A single cysteine, the only one in the chain, sits on a strand of the target, the bacterial large ribosomal subunit protein bL21. The binder is a 64-residue minibinder with two helices. All structures and outcomes described here are model predictions, and none comes from an experiment.

Target sequence: MYAVVETGGKQYRVQEGDSLVVERLDAPADGEVALERVLLVADGETCKVGTPVVDGARVVARVEKHLRGPKVTVFTYKAKKNQHRKLGHRQELTRLRIEKIEG

Starting binder: SERKELLRRRYWLSIEVLTEMLEKRAARRAKGEGTGKKDEEIDRKLEKSKEELKKRYAKLLAED

Backbone model:
């Protein structure tokens, strides 16, 4: 069984027992969160596809820790109009353990 | 804008997942597995859902 969930403007394919790194969530470490924006749930023989979300579905996860992503530095000899470094910026992230897919 | 492009890519991932599911199911059918009436209905629903998402994705591109 797996699901496609949406959080932080991004989509993730998850299964129970997976570890997942997402945009920072407002929950304490070792806390439980529910990802309620579920776009798809697949259960071996059945599949529910949302348009946009699957009603009544959610993914229960546990916050393992909050972390920051690597420092973003862009270096290229062909740098042009997309040359904008996130100087000293690190994205705030949350690591989750997927515990249960409901729906 | 960049936000609109990220939203459009969002639907593309769901379409890709559905495509992979259908491909895996087709490979199983080639081995003689998953060929019952239940499986045919599942595949039909998946294909319909994929077409609907592609339609939404195309609509979002046209609105740009």
């Amino acid at each position: 069984m797996y699901a496609v969930v949406e959080t932080g403007g991004k989509q993730y394919r998850v299964q129970e027992g997976d570890s997942l790194v997402v945009e920072r969530l407002d929950a304490p470490a070792d806390g439980e969160v529910a990802l309620e924006r579920v776009l798809l749930v697949a259960d071996g023989e059945t599949c529910k596809v949302g348009t946009p979300v699957v009603d009544g579905a959610r993914v229960v996860a546990r916050v393992e820790k909050h972390l920051r992503g690597p420092k973003v530095t862009v270096f290229t000899y062909k740098a042009k109009k997309n040359q904008h470094r996130k100087l000293g910026h690190r994205q705030e992230l949350t690591r989750l353990r997927i515990e249960k897919i409901e729906g | 804008s960049e936000r609109k492009e990220l939203l459009r890519r969002r639907y593309w991932l769901s379409i890709e997942v559905l495509t992979e599911m259908l491909e895996k199911r087709a490979a199983r059918r080639a081995k003689g597995e998953g060929t019952g009436k239940k499986d045919e209905e599942i595949d039909r629903k998946l294909e319909k859902s994929k077409e609907e998402l592609k339609k939404r994705y195309a609509k979002l591109l046209a609105e740009d």

Each mutant is made from the parent sequence, the best design so far. Mutations are always in the binder.

Q: The starting binder has no reliable pose, so its contacts are unknown. What do serine in place of Leu13 and phenylalanine in place of Val17 do on helix 1?

A: Predicted affinity is lower, and both are dropped. The pose is still uncertain, so contacts cannot explain why.

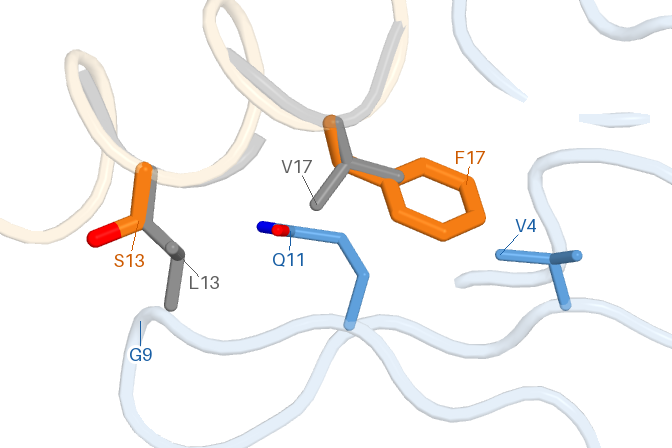
Serine in place of Leu13 and phenylalanine in place of Val17, with the old binder laid onto the new pose, old side chains gray, new ones orange, and target Val4, Gly9 and Gln11 blue. The close-ups each come from a single predicted structure, whose polar contacts are dashed; some don't hold up in repeat predictions, and the text doesn't count them.

Q: What about phenylalanine in place of Leu53, on helix 2?

A: This too lowers predicted affinity, with no dependable pose to interpret. The starting binder remains the parent sequence.

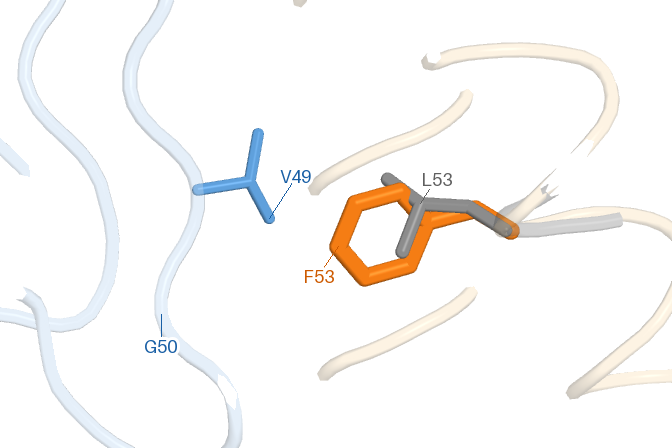
Phenylalanine in place of Leu53 near target Val49 and Gly50, with the old binder overlaid on the new pose.

Q: How does tyrosine in place of Leu6, early in helix 1, fare?

A: Predicted affinity is higher, and the mutation is kept. The binder now adopts a defined pose, with Tyr6 hydrogen-bonded to target Glu6. A polar group may suit this spot better than leucine's plain hydrocarbon.

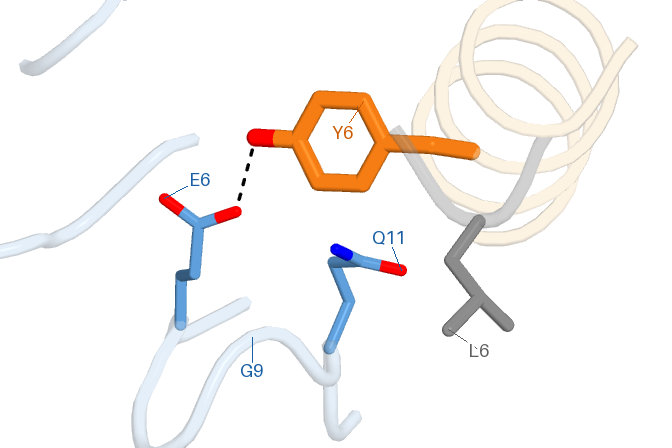
Tyrosine in place of Leu6, near target Glu6 and Gln11.

Q: Ser14 on helix 1 only grazes target Val4 and Leu40. What happens with phenylalanine in its place?

A: The mutant has higher predicted affinity and becomes the parent sequence. The ring rests against target Val4, Leu39, Leu40 and Val49, probably burying a hydrophobic patch that serine leaves open. Binder Tyr6, Arg9 and Arg10 also gain hydrogen bonds to target Gln11, while contacts with target Pro52 and Tyr2 are lost.

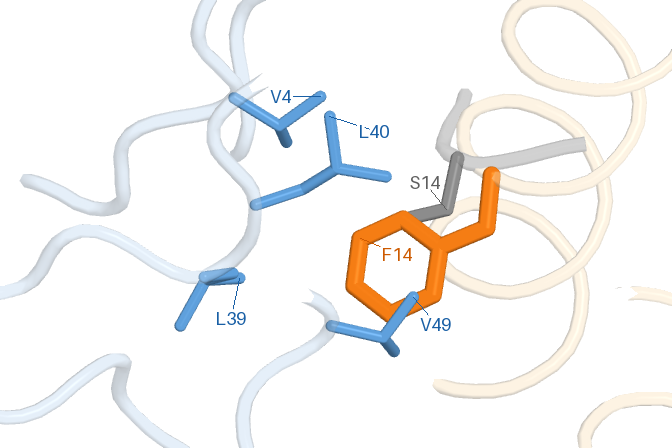
Phenylalanine in place of Ser14, with target Val4, Leu39, Leu40 and Val49.

Q: Binder Arg10 hydrogen-bonds to target Gln11, Glu16 forms a salt bridge with target Arg13, and Ile42 touches target Glu45. What follows from methionine in place of Arg10, histidine in place of Glu16 and arginine in place of Ile42?

A: Predicted affinity is far lower, and the mutant is discarded. It has no reliable pose. Removing two polar links at once may be responsible, but no mutation can be singled out.

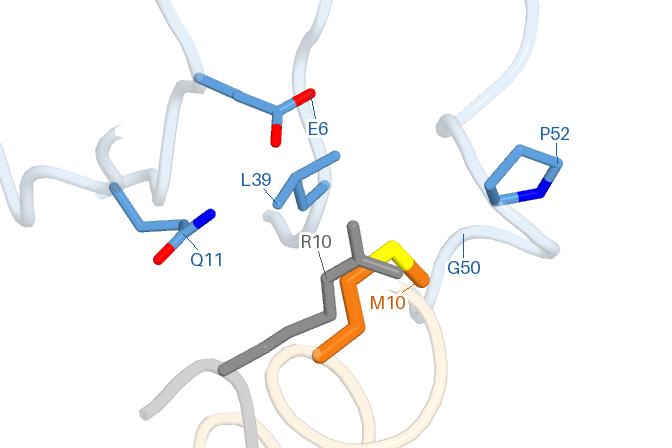
Methionine in place of Arg10, near target Gln11 and Leu39.

Q: Leu46 on helix 2 brushes target Glu45, Thr46 and Cys47. What does phenylalanine do in its place?

A: It lowers predicted affinity, so leucine stays. The ring lies against target Gly44 through Cys47, but binder Met21 loses its contacts there, suggesting that one contact merely displaces another.

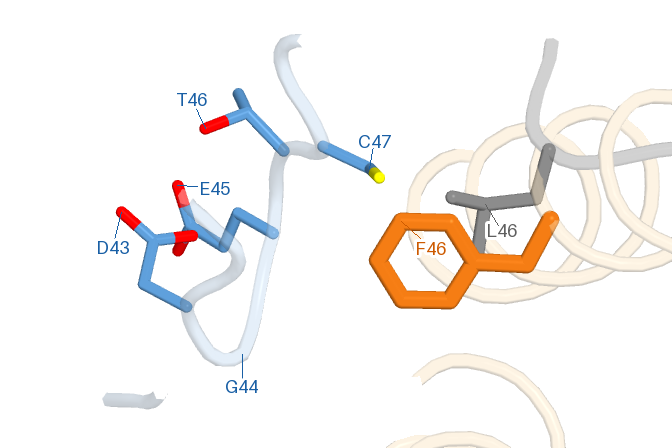
Phenylalanine in place of Leu46, beside target Asp43 through Cys47.

Q: Binder Tyr6 bonds to target Glu6 and Gln11, Val17 touches target Arg13 and Leu40, and Glu20 pairs with that arginine. What about arginine in place of Tyr6, isoleucine in place of Val17 and aspartate in place of Glu20?

A: Much lower predicted affinity rules this mutant out. Its placement is uncertain, so the cause is unclear, although even conservative mutations alter reach and bulk.

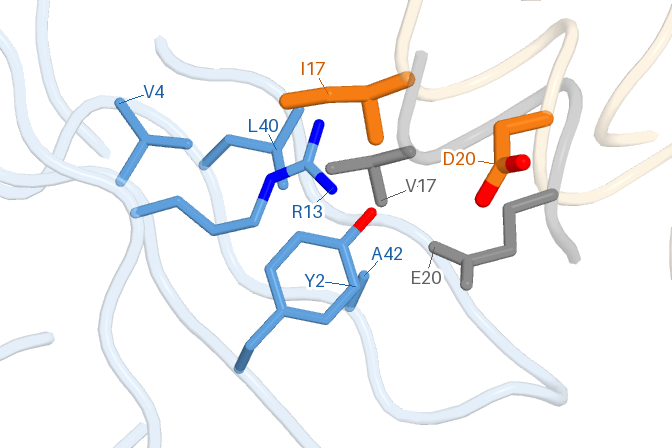
Isoleucine in place of Val17 and aspartate in place of Glu20, near target Tyr2, Arg13 and Leu40.

Q: Leu18 on helix 1 touches target Cys47, while Lys38 on helix 2 has no lasting contact. How do methionine in place of Leu18 and arginine in place of Lys38 fare?

A: Predicted affinity is lower, and the parent sequence stands. Met18 keeps the cysteine contact and Arg38 forms a salt bridge with target Glu45. However, binder Tyr6 and Arg10 lose their hydrogen bonds to target Gln11, which may outweigh the gains.

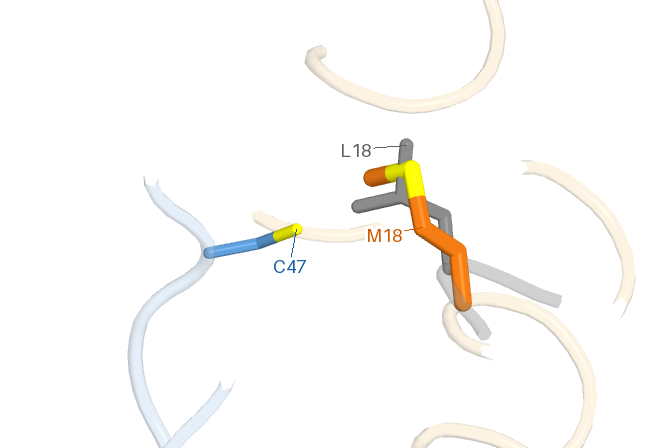
Methionine in place of Leu18, beside target Cys47.

Q: Binder Phe14 covers the hydrophobic patch, and Glu20 pairs with target Arg13. What comes of tyrosine in place of Phe14 and isoleucine in place of Glu20?

A: The pair gives lower predicted affinity and is dropped. Tyr14 keeps the packing and bonds to the backbone of target Leu39. Ile20 touches target Tyr2 and Arg13 but cannot form a salt bridge, one plausible cost. Binder Arg10 also lets go of target Gln11.

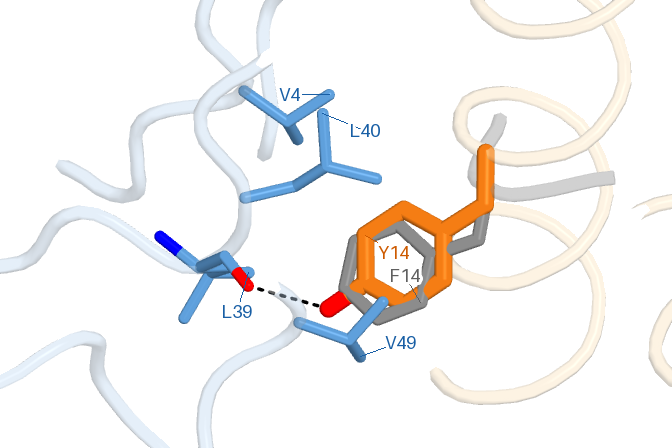
Tyrosine in place of Phe14, with target Val4, Leu39, Leu40 and Val49.

Q: Binder Leu13 lies against target Val4 and Gln11, between the polar contacts of Tyr6 and Glu20. What happens with asparagine in place of Tyr6, glutamine in place of Leu13 and aspartate in place of Glu20?

A: Predicted affinity falls sharply, and none is kept. With three interface positions changed and no trustworthy pose, their effects cannot be separated.

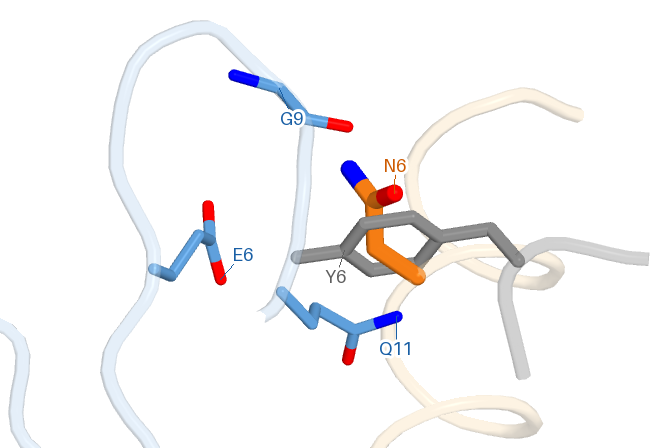
Asparagine in place of Tyr6 near target Glu6 and Gln11, with the mutant laid onto the earlier pose.

Q: Binder Arg10 contacts target Gln11 and Leu39, Arg25 skims target Gly44 and Glu45, and Ile42 touches that glutamate. What about phenylalanine in place of Arg10, asparagine in place of Arg25 and arginine in place of Ile42?

A: The mutant is far lower in predicted affinity and is set aside. Both mutants carrying Arg42 lack a settled pose, but both also change position 10, so the blame stays open.

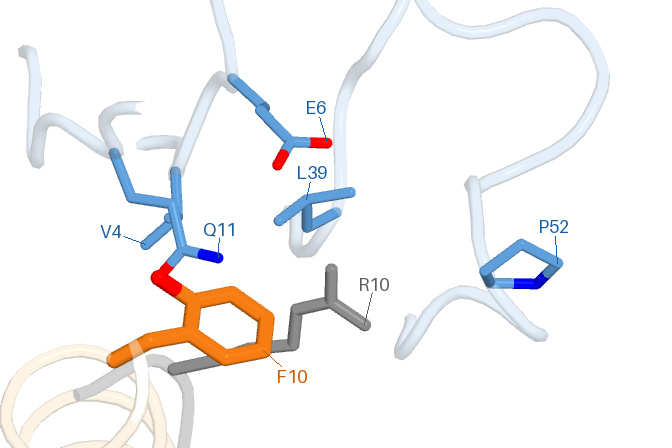
Phenylalanine in place of Arg10, near target Gln11, Leu39 and Pro52.

Q: Binder Arg10 bonds to target Gln11, Leu18 touches target Cys47, and Ser49 on helix 2 has no steady partner. What do threonine in place of Arg10, methionine in place of Leu18 and isoleucine in place of Ser49 bring?

A: Predicted affinity is higher, and all three enter the parent sequence. Thr10 preserves the hydrogen bond, while Met18 and Ile49 both meet target Cys47 and binder Met21 withdraws from it. The new hydrophobic contact from helix 2 may help, though it is not tested alone.

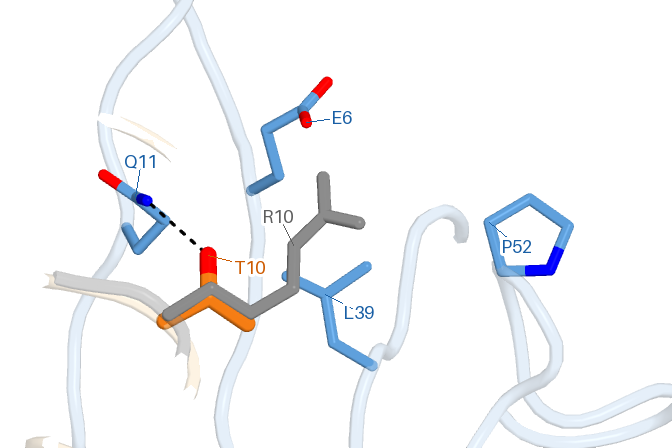
Threonine in place of Arg10, near target Glu6, Gln11 and Leu39.

Q: Binder Thr10 bonds to target Gln11, Phe14 covers the patch, and Glu20 engages target Tyr2 and Arg13. How do glutamine in place of Thr10, tryptophan in place of Phe14 and tyrosine in place of Glu20 fare?

A: They make predicted affinity much lower and are discarded. No clear pose emerges. Every new side chain is larger and the charge at position 20 is gone, so crowding or a lost salt bridge could contribute.

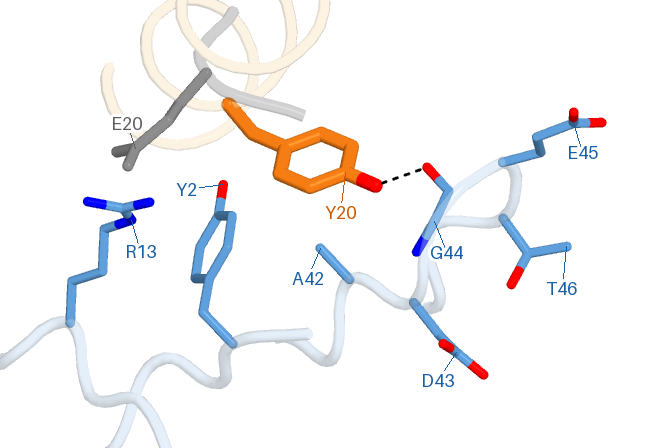
Tyrosine in place of Glu20, near target Tyr2 and Arg13.

Q: Binder Tyr6 contacts target Glu6 and Gln11, Phe14 the patch, and Met18 target Cys47. What follows from serine in place of Tyr6, leucine in place of Phe14 and valine in place of Met18?

A: Predicted affinity is far lower, leaving the parent sequence unchanged. Ser6 and Val18 scarcely reach the target, and Leu14 misses target Leu39 and Val49. Together, the smaller side chains probably leave the interface underfilled.

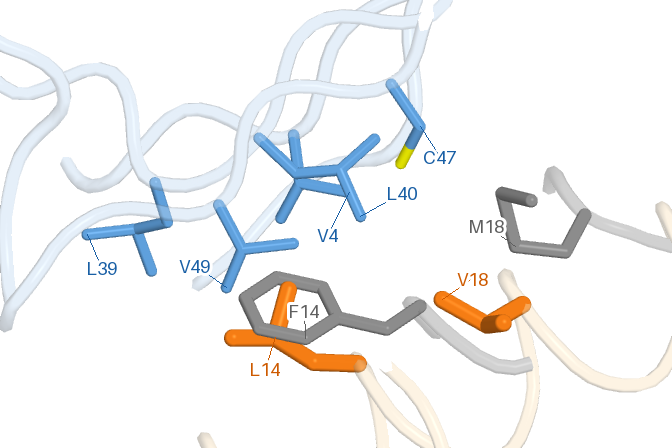
Leucine in place of Phe14 and valine in place of Met18, with target Val4, Leu40 and Cys47.

Q: Binder Leu46 now rests against target Glu45 and Thr46. What does phenylalanine in its place do in this setting?

A: Once again predicted affinity is lower, and leucine stays. The ring adds contacts with target Gly44 and Cys47, so the contacts do not explain the loss.

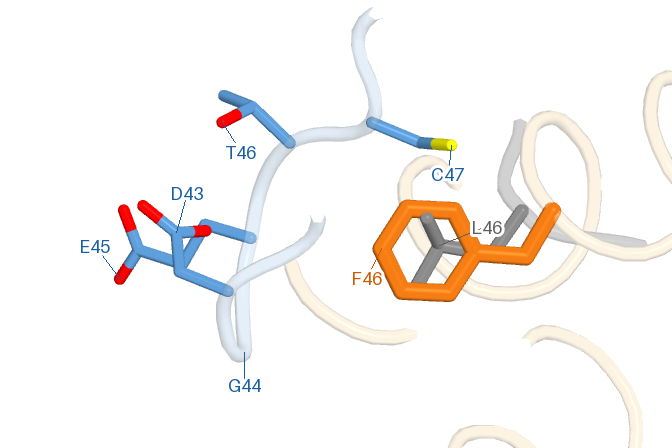
Phenylalanine in place of Leu46, with target Gly44, Glu45, Thr46 and Cys47.

Q: Binder Tyr6 touches and hydrogen-bonds to target Glu6 and Gln11. What about glutamate in its place?

A: Predicted affinity is about the same, and tyrosine is retained. The new carboxylate sits near the like charge of target Glu6, and binder Thr10 loses its bond to target Gln11. The contacts do not account for this tolerance, which suggests that tyrosine's side-chain hydrogen bond is dispensable.

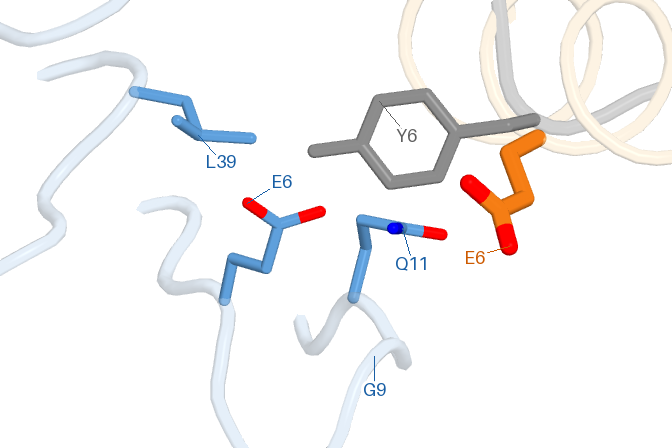
Glutamate in place of Tyr6, near target Glu6 and Gln11.

Q: Neither Lys4 nor Lys38 of the binder holds a steady target contact. What happens with serine in place of Lys4 and arginine in place of Lys38?

A: Higher predicted affinity carries both forward. Ser4 makes no lasting contact, while Arg38 forms a salt bridge with target Glu45. That bridge may help here because, unlike in the earlier Arg38 mutant, the bonds to target Gln11 survive, though Ser4 could also contribute.

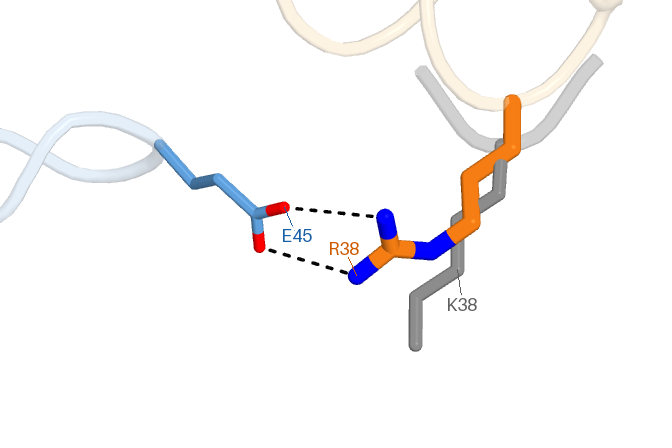
Arginine in place of Lys38, beside target Glu45.

Q: Binder Glu20 engages target Tyr2 and Arg13, and Leu53 touches target Val49. What do aspartate in place of Glu20 and phenylalanine in place of Leu53 do?

A: Predicted affinity is far lower, and the pair is dropped. Phe53 still touches target Val49. Asp20 keeps a hydrogen bond to target Tyr2 but loses the packing there and the salt bridge, probably because it is one carbon shorter.

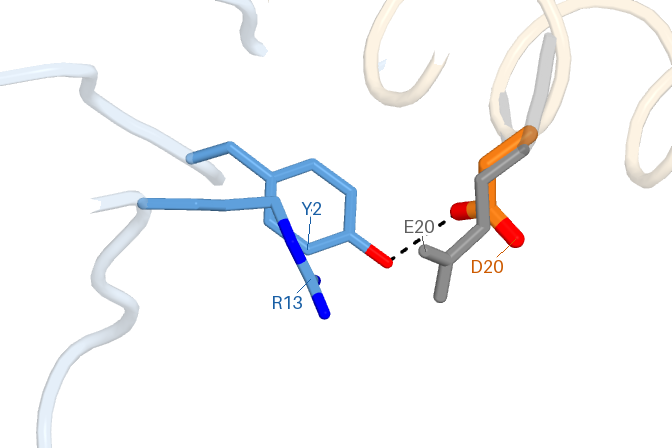
Aspartate in place of Glu20, with target Tyr2 and Arg13.

Q: Binder Trp12 and Lys48 have no stable target contacts, and Leu53 touches target Val49. How do serine in place of Trp12, arginine in place of Lys48 and phenylalanine in place of Leu53 fare?

A: The mutant has higher predicted affinity, and all three are kept. Ser12 and Arg48 find no steady partner, while Phe53 spans target Leu40, Cys47 and Val49, and binder Phe14 gives up that valine. Wider hydrophobic coverage may help, but the credit is shared. The result also points to Asp20 as the likelier problem in the previous mutant.

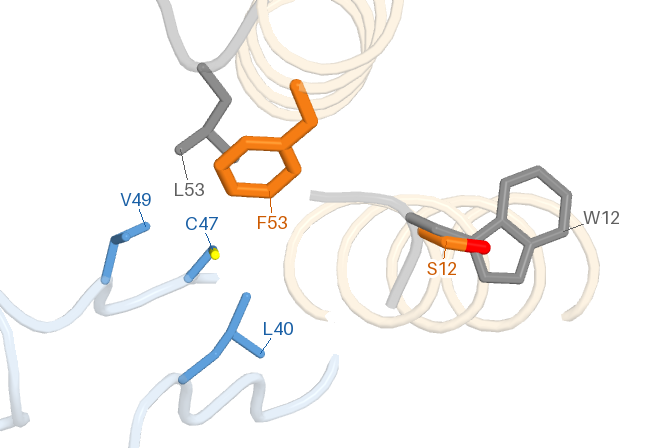
Phenylalanine in place of Leu53 and serine in place of Trp12, with target Leu40, Cys47 and Val49.

This last mutant is the best overall, with far higher predicted affinity than the starting binder and a confidently modelled interface.

Final binder: SERSEYLRRTYSLFIEVMTEMLEKRAARRAKGEGTGKRDEEIDRKLERIKEEFKKRYAKLLAED

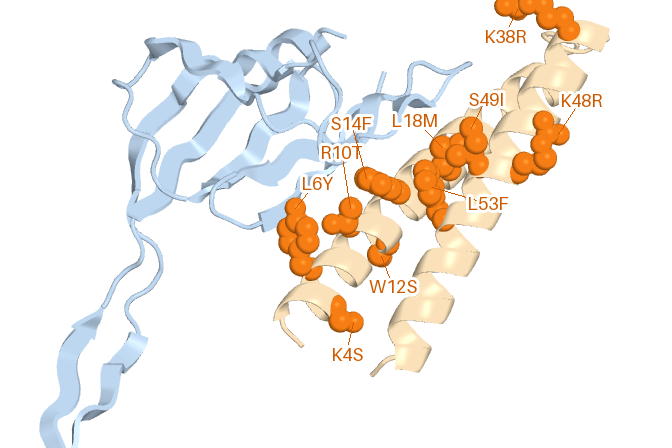
The final complex, with the target pale blue, the binder pale orange and side chains that differ from the start as orange spheres.

The predictions favor a hydrophobic centre. Binder Phe14 covers target Val4, Leu39 and Leu40, flanked by Leu13 and Val17, while binder Met18, Ile49 and Phe53 gather around target Cys47.

Around that centre they favor polar partners with the reach to connect. Binder Tyr6, Arg9 and Thr10 hydrogen-bond to target Gln11, although position 6 also tolerates glutamate. Glutamates at binder positions 16 and 20 pair with target Arg13, and arginine at 38 pairs with target Glu45.

They disfavor phenylalanine at binder position 46, despite its added contacts. On the weaker evidence of combined mutations, they also argue against replacing Glu20, even with aspartate, against arginine at 42, and against shrinking positions 6, 14 and 18 together.